# A minibinder against bacterial superoxide dismutase

## The starting design

The target is a bacterial superoxide dismutase, and the binder is a helical miniprotein of 78 residues. However plausible they look, all structures and binding effects here are computed, and none has been measured.

Target sequence: MNRKDFLKSSTLFGAAALILPTTSAFAENLADNSIDKLVDANGNYIQQTLPYSETFLEPYMDAETLHLHYTFHHGGAVKGANKDLQMIKKALDENNLETVDFWTKKLSYHFSSHILHSIFWTNLTNKSNLPKGDLLKRIEKSFGSFDRLKVLIAATAKNVDGNGWGIVAYQPYSDSLVVLQCENHEKLTQWGAIPILVIDVWEHAYYLKYKNKRTDFVDALFNIINWDNVALRLNDALKLTL

Starting binder sequence: MTRAEKLIERLAKSPAGRIFLIWLADYVRNWSEDNPSIAREMVEELDDFFTDEQKEYARERLGVDDDDIRALIRYFAQ

Modelled complex:
Amino acid sequence: MNRKDFLKSSTLFGAAALILPTTSAFAENLADNSIDKLVDANGNYIQQTLPYSETFLEPYMDAETLHLHYTFHHGGAVKGANKDLQMIKKALDENNLETVDFWTKKLSYHFSSHILHSIFWTNLTNKSNLPKGDLLKRIEKSFGSFDRLKVLIAATAKNVDGNGWGIVAYQPYSDSLVVLQCENHEKLTQWGAIPILVIDVWEHAYYLKYKNKRTDFVDALFNIINWDNVALRLNDALKLTL
Amino acid sequence: MTRAEKLIERLAKSPAGRIFLIWLADYVRNWSEDNPSIAREMVEELDDFFTDEQKEYARERLGVDDDDIRALIRYFAQ
Repeated sequence: MNRKDFLKSSTLFGAAALILPTTSAFAENLADNSIDKLVDANGNYIQQTLPYSETFLEPYMDAETLHLHYTFHHGGAVKGANKDLQMIKKALDENNLETVDFWTKKLSYHFSSHILHSIFWTNLTNKSNLPKGDLLKRIEKSFGSFDRLKVLIAATAKNVDGNGWGIVAYQPYSDSLVVLQCENHEKLTQWGAIPILVIDVWEHAYYLKYKNKRTDFVDALFNIINWDNVALRLNDALKLTL
Repeated sequence: MTRAEKLIERLAKSPAGRIFLIWLADYVRNWSEDNPSIAREMVEELDDFFTDEQKEYARERLGVDDDDIRALIRYFAQ
């Protein structure tokens, strides 16, 4: 177990050694992808480190794309989200709301980008796996079969108008999985929907290796989806009650 | 040619340079399209909009320093 991950998994820290009785160490490791890891103790958004080396997803995602995508696109979103929060706080503190609508709109864009990119990195692996257990049962309930889900999410991601995302989400109001498309990062989603699988089809996600061939990129991604991570995210989403 | 135009010509010769230019153009437009005064703030307060890692990559990999970034921001904000 990673010492840093162990120390981050609870507000109650034990000694530097692994003294804390852990519930399930494996479940705790998977919980490291929670929203609480997107914000530090001071309330600033933070960019999680990549969970793997930059070459880990080769040949499906080239290391230079992953580096630029993480460093500039995700990094810029975190920087922007913190700027937006700072300016909203300043507007309130100074009782000057003349520009607050600009900052609240940018926060929607920047924080949505931060959320989706954070999910995206953990949704990927070089270890092939398939949905099983409760995830598979819920896929079957919502879509009829795993093959039908794959067809639906692939078509949705491939046909995003401009830049955006294909998304599989849990909708607590209907207790079902849904497939969404997202324009940019913050548009066309559903209120209450909790993303569990996200497919980035912004040109920056694929341009160096795939050029204008988004369809080839989307097809390639199915080789590296971490369905175990999707299952973990579904399990966390199911703990939320409406 | 302006400083920005010389930079664009040089950077466009490599895949990494082209991706950086596309990212920066989109980043500047996203920030400034509904509030053009933000482009001036980006130039004046570079550290509010760019991470140390981004600036290090630009400098070390692309030969783009902070003043080069400022020139490119001005160019893309027009």

The binder lies across a mostly helical surface. On its helix 2, P15 and I19 meet target L208, while F20 and W23 rest against target F72. Farther along, W31 sits among target G80, K83, F102, W103 and H110, with binder N35 and I38 also touching F102.

Binder E41 and D48 form salt bridges with target K83. On binder helix 4, Q54 hydrogen bonds to the backbone of target T71 and F72, Y57 covers target H67, L68 and F72, and R61 pairs with target E64.

Each trial makes one mutation in the running best and is compared with it. At the outset, the running best is the starting design.

## The lysine-facing loop and the flanking helices

Trial 1 is F49W, and when it is modeled, the complex is strongly destabilized. Binder F49 sits in the loop before helix 4 and leans on target K83. Tryptophan still touches that lysine, but the neighboring salt bridge from binder D48 to K83 disappears. The larger ring may shift the loop or the lysine enough to break the pair. F49 stays.

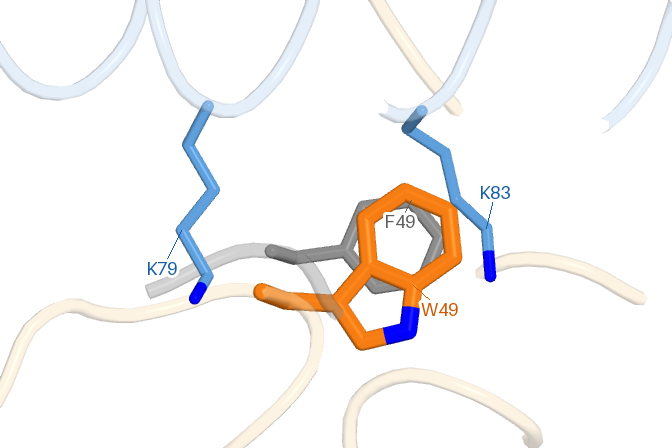
F49W near target K79 and K83, with the old side chain in gray, the new one in orange and target residues in blue. Each close-up shows one of several predicted models, with close polar atoms joined by dashes; the discussion ignores those that don't recur across predictions.

In trial 2, the P15R variant's predicted grip is no tighter or looser than before. Proline on binder helix 2 contacts target L208, and arginine does the same without adding a polar partner. The nonpolar stem of arginine can plausibly stand in for the proline ring here. The mutation is not kept.

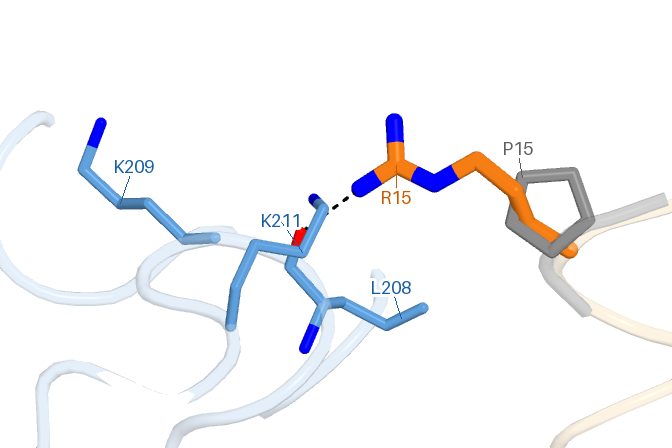
P15R with target L208, K209 and K211.

With Y57R installed in trial 3, the design is expected to be a far inferior binder. The tyrosine on helix 4 lies against target H67, L68 and F72, whereas the arginine variant cannot be placed reliably on the target, so there are no new contacts to compare. A positive charge may be unwelcome on this largely nonpolar patch, one helical turn from the binder's own R61. Y57 is retained.

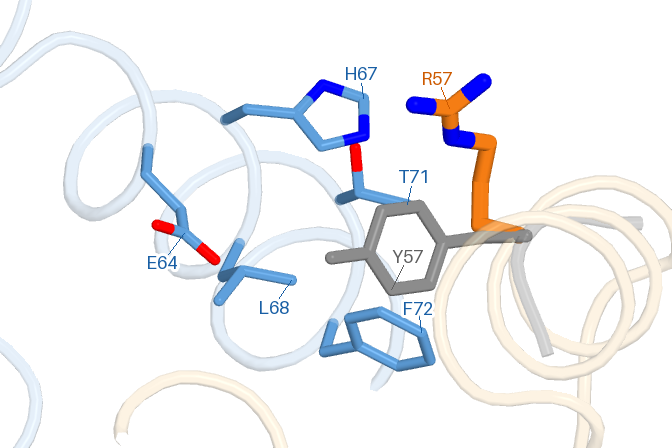
Y57R with target E64, H67, L68, T71 and F72.

Trial 4 turns to E53Q, which leaves predicted binding about the same. Glutamate on binder helix 4 rests against target T71, and the uncharged glutamine only grazes it. Elsewhere, binder N30 picks up an additional hydrogen bond to target K106. Neither the charge at position 53 nor its contact with T71 seems to matter much, and the running best is unchanged.

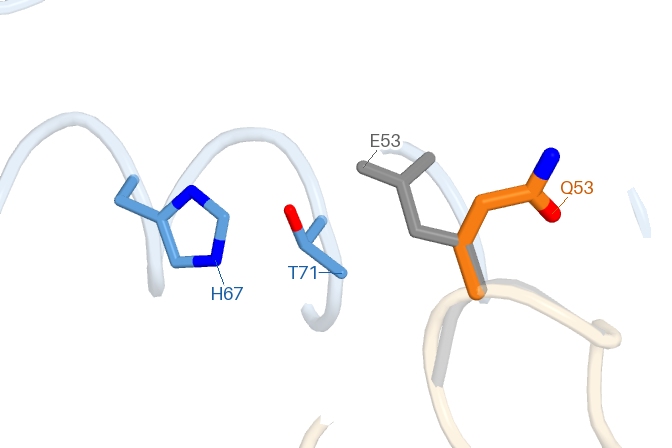
E53Q with target H67 and T71.

Trial 5 looks at D47F, which is predicted to impair binding severely. Binder D47 hydrogen bonds to target K79 through its backbone, and the phenylalanine variant has no dependable docked arrangement. The contacts do not explain this, since phenylalanine has the same backbone atoms to offer. One possibility is that exchanging a small acid for a bulky hydrophobic ring upsets the loop that also carries D48 and F49. The mutation is dropped.

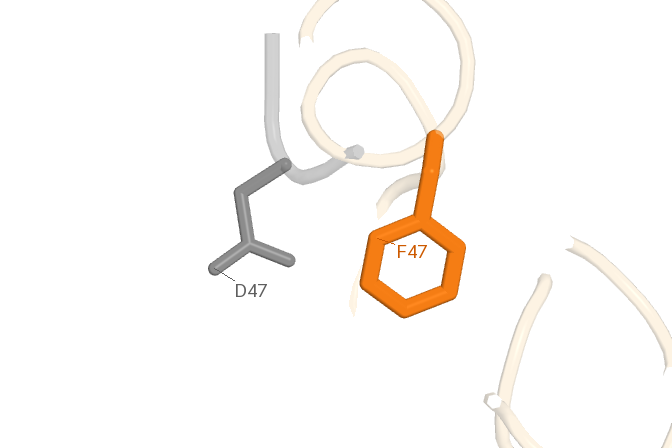
D47F with the variant laid onto the earlier design's pose and no target residue near enough to draw.

## Helix 2 and the loop beside K79

Trial 6 is I19F, and in the model it stabilizes the complex. Isoleucine on binder helix 2 touches target L68 and L208. Phenylalanine keeps both and extends to target H73 and H204, and the extra hydrogen bond from binder N30 to target K106 appears again.

That bond also came with E53Q, to no benefit, so the ring itself is the likelier source of the gain. A flat aromatic side chain can reach farther than branched isoleucine and suits a pocket lined with leucines and histidines. The I19F variant becomes the running best.

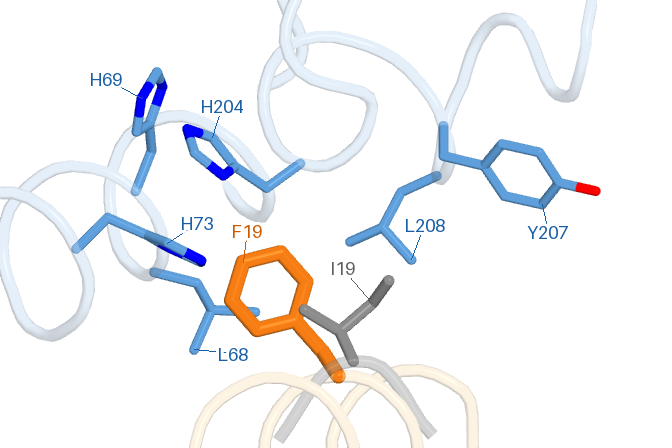
I19F with target L68, H69, H73, H204, Y207 and L208.

In trial 7, the I22A variant's computed hold on the target is about as firm as before. Position 22 is on binder helix 2, next to W23, but neither isoleucine nor alanine makes lasting contact with the target. Alanine suits a helix, and trimming this side chain apparently costs the interface nothing. The running best keeps I22.

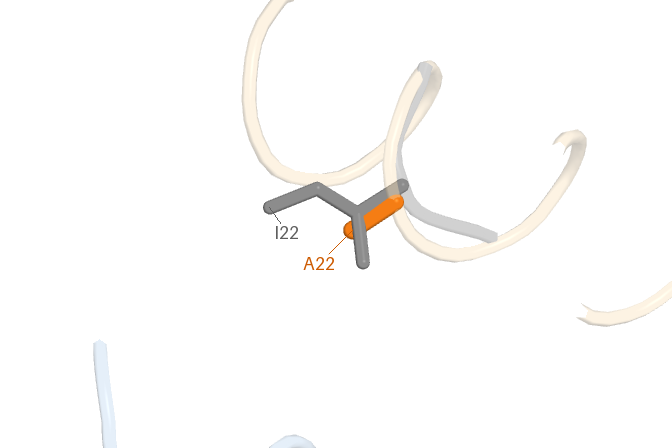
I22A, with no target residue within drawing range.

With D47E in place in trial 8, the prediction is for an equivalent binder. Glutamate preserves the loop's backbone hydrogen bond to target K79, while the extra bond between binder N30 and target K106 is lost. Taken with D47F, this suggests that position 47 accepts a longer side chain if it remains acidic, or at least polar. The mutation is not carried forward.

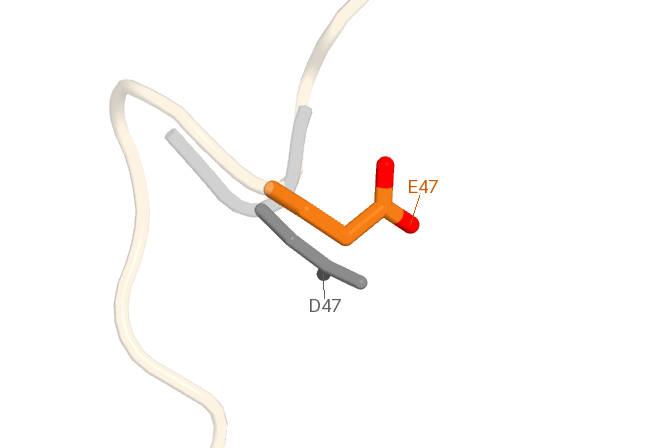
D47E, again with no target residue close enough to show.

Trial 9 concerns N30G, which makes no real difference to modeled binding. In the running best, this helix 2 asparagine hydrogen bonds to target K106 through both backbone and side chain, and it touches target Y109. Glycine retains only the backbone bond. The side-chain contacts therefore look dispensable, which fits the way the extra K106 bond comes and goes in otherwise neutral trials. N30 stays.

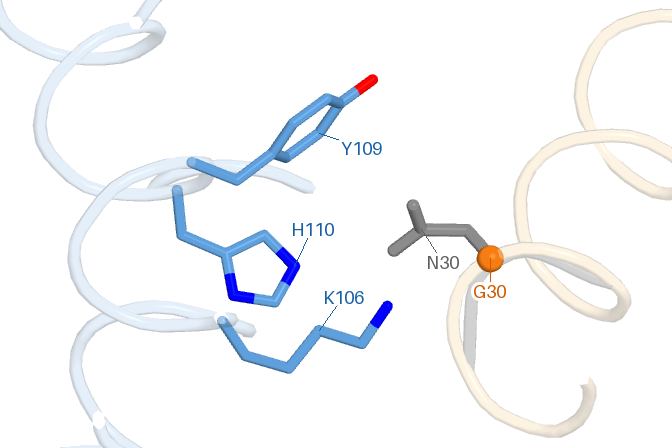
N30G with target K106, Y109 and H110.

Trial 10 examines F50L, which does not move predicted binding. Phenylalanine at this binder loop position only brushes target K79, and so does leucine. Both are hydrophobic, and with so little contact the target probably has no way to favor one. The running best is unchanged.

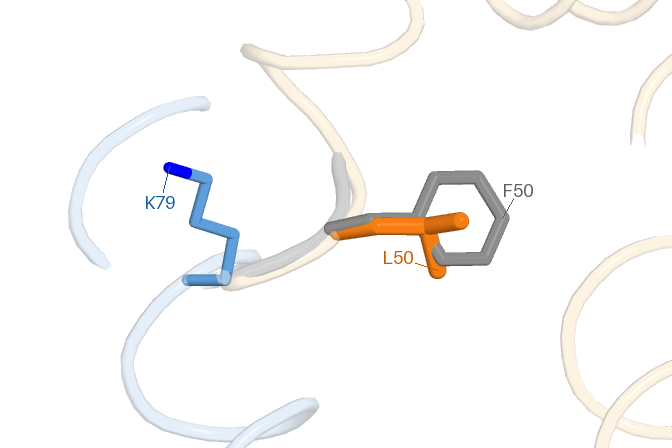
F50L with target K79.

Trial 11 is W23S, and the modeled complex is greatly destabilized. Tryptophan on binder helix 2 lies against target F72 and H73 and hydrogen bonds to the F72 backbone. Serine still touches H73 and forms a hydrogen bond with it, but loses all contact with F72. The extra bond from binder N30 to target K106 also goes.

The indole offers a broad nonpolar face and a hydrogen bond donor in one rigid group, and a small hydroxyl apparently cannot replace that combination. W23 is retained.

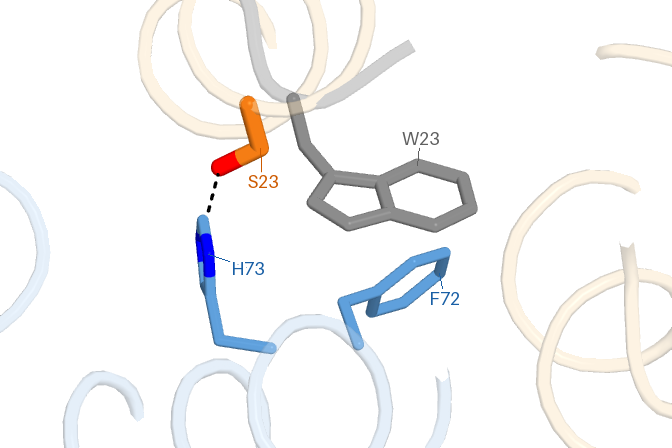
W23S with target F72 and H73.

## Helix 4, the F102 patch and the L208 edge

In trial 12, the Y57S variant's predicted grip is neither tighter nor looser. Serine on binder helix 4 gives up the tyrosine's packing against target H67 and L68, but it stays in touch with F72 and hydrogen bonds to H67. Binder R61 also gains a salt bridge to target E54, along with a hydrogen bond and close contact with target H67.

These polar contacts may make up for the missing ring. Since serine is tolerated, the Y57R result probably reflects arginine's charge or length more than the loss of tyrosine. The running best keeps Y57.

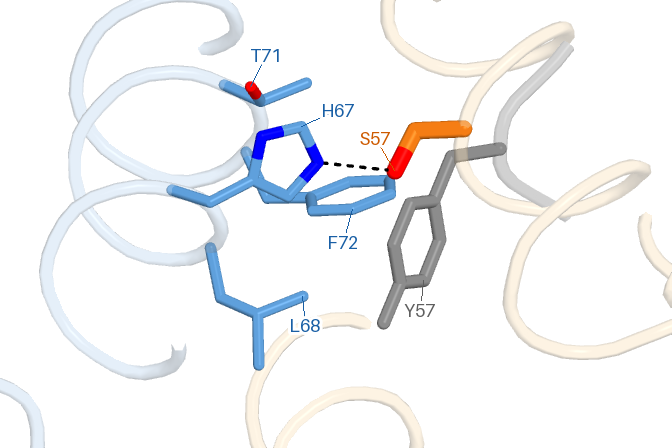
Y57S with target H67, L68, T71 and F72.

With N35Q installed in trial 13, the design is expected to bind equally well. Asparagine in the binder loop after helix 2 rests against target F102, and so does glutamine. The added methylene finds no new partner, and the tip remains a polar amide. The mutation is not kept.

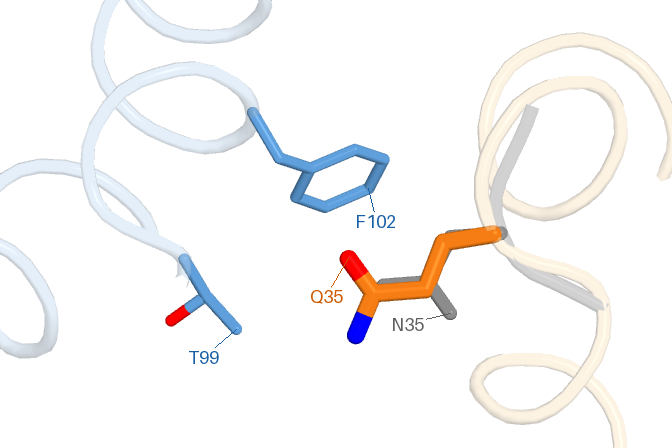
N35Q with target T99 and F102, showing the old binder laid onto the new pose.

Trial 14 takes up N35M, which helps predicted binding. Methionine keeps the loop's contact with target F102 and also reaches target T99. Glutamine is of similar length and brought no gain, so the benefit probably comes from hydrophobic character. A flexible thioether can settle against an aromatic ring and a threonine methyl group without the cost of stripping water from an amide. N35M joins I19F in the running best.

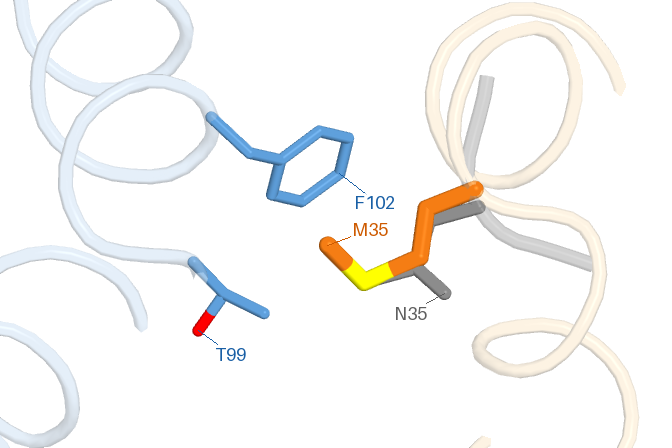
N35M with target T99 and F102.

Trial 15 revisits P15R, now alongside I19F+N35M, and predicted binding does not shift. In this background, binder P15 makes only glancing contact with target L208. Arginine lies against L208, hydrogen bonds to its backbone and forms salt bridges with target D62 and E64. Exposed charges compete with water, and fixing a long side chain costs flexibility, which may be why these contacts bring no net gain. P15 stays.

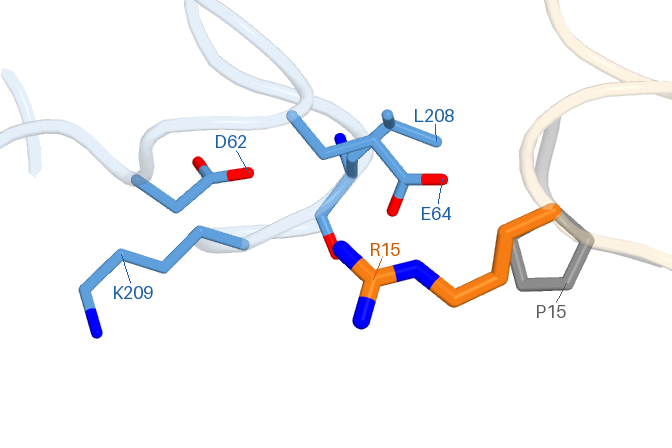
P15R with target D62, E64, L208 and K209.

Trial 16 is D34E, and when it is modeled, the complex is essentially unaffected. Aspartate, next to M35 in the binder loop, touches target F102. Glutamate keeps that contact and gains no salt bridge, so lengthening the acid seems to offer this aromatic patch nothing new. The running best is unchanged.

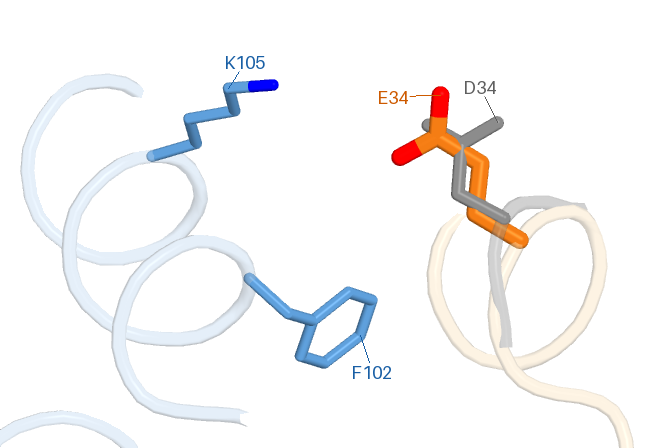
D34E with target F102 and K105.

## The resulting complex

The best design overall is I19F+N35M. It is predicted to bind far better than the starting design, and its interface is modeled with confidence.

Final binder sequence: MTRAEKLIERLAKSPAGRFFLIWLADYVRNWSEDMPSIAREMVEELDDFFTDEQKEYARERLGVDDDDIRALIRYFAQ

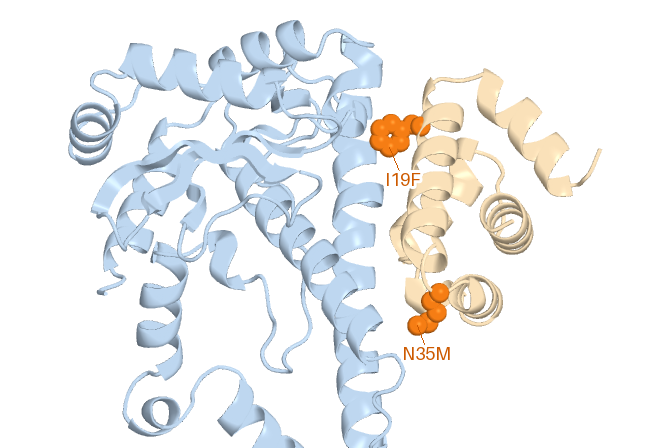
The whole final complex, with the target in pale blue, the binder in pale orange and the side chains that differ from the start as orange spheres.

## What the target wants

The predictions favor hydrophobic side chains that extend existing contacts. At binder position 19, that means phenylalanine among target L68, H73, H204 and L208. At position 35, it means methionine rather than an amide against target T99 and F102. Tryptophan at position 23 appears central, both covering target F72 and bonding to its backbone. Binder F20, W31, I38, E41 and Q54 hold their contacts in the final model, but no trial tests them.

Around target K79 and K83, the predictions favor an acid at binder position 47, phenylalanine at 49 and an intact salt bridge from D48. Position 57 accepts tyrosine or serine. Positions 15, 22, 30, 34, 50 and 53 tolerate the substitutions tried, and added polar contacts at 15 bring no computed benefit. The models argue against a small side chain at 23, a bulky hydrophobic ring at 47, a larger ring at 49 and arginine at 57.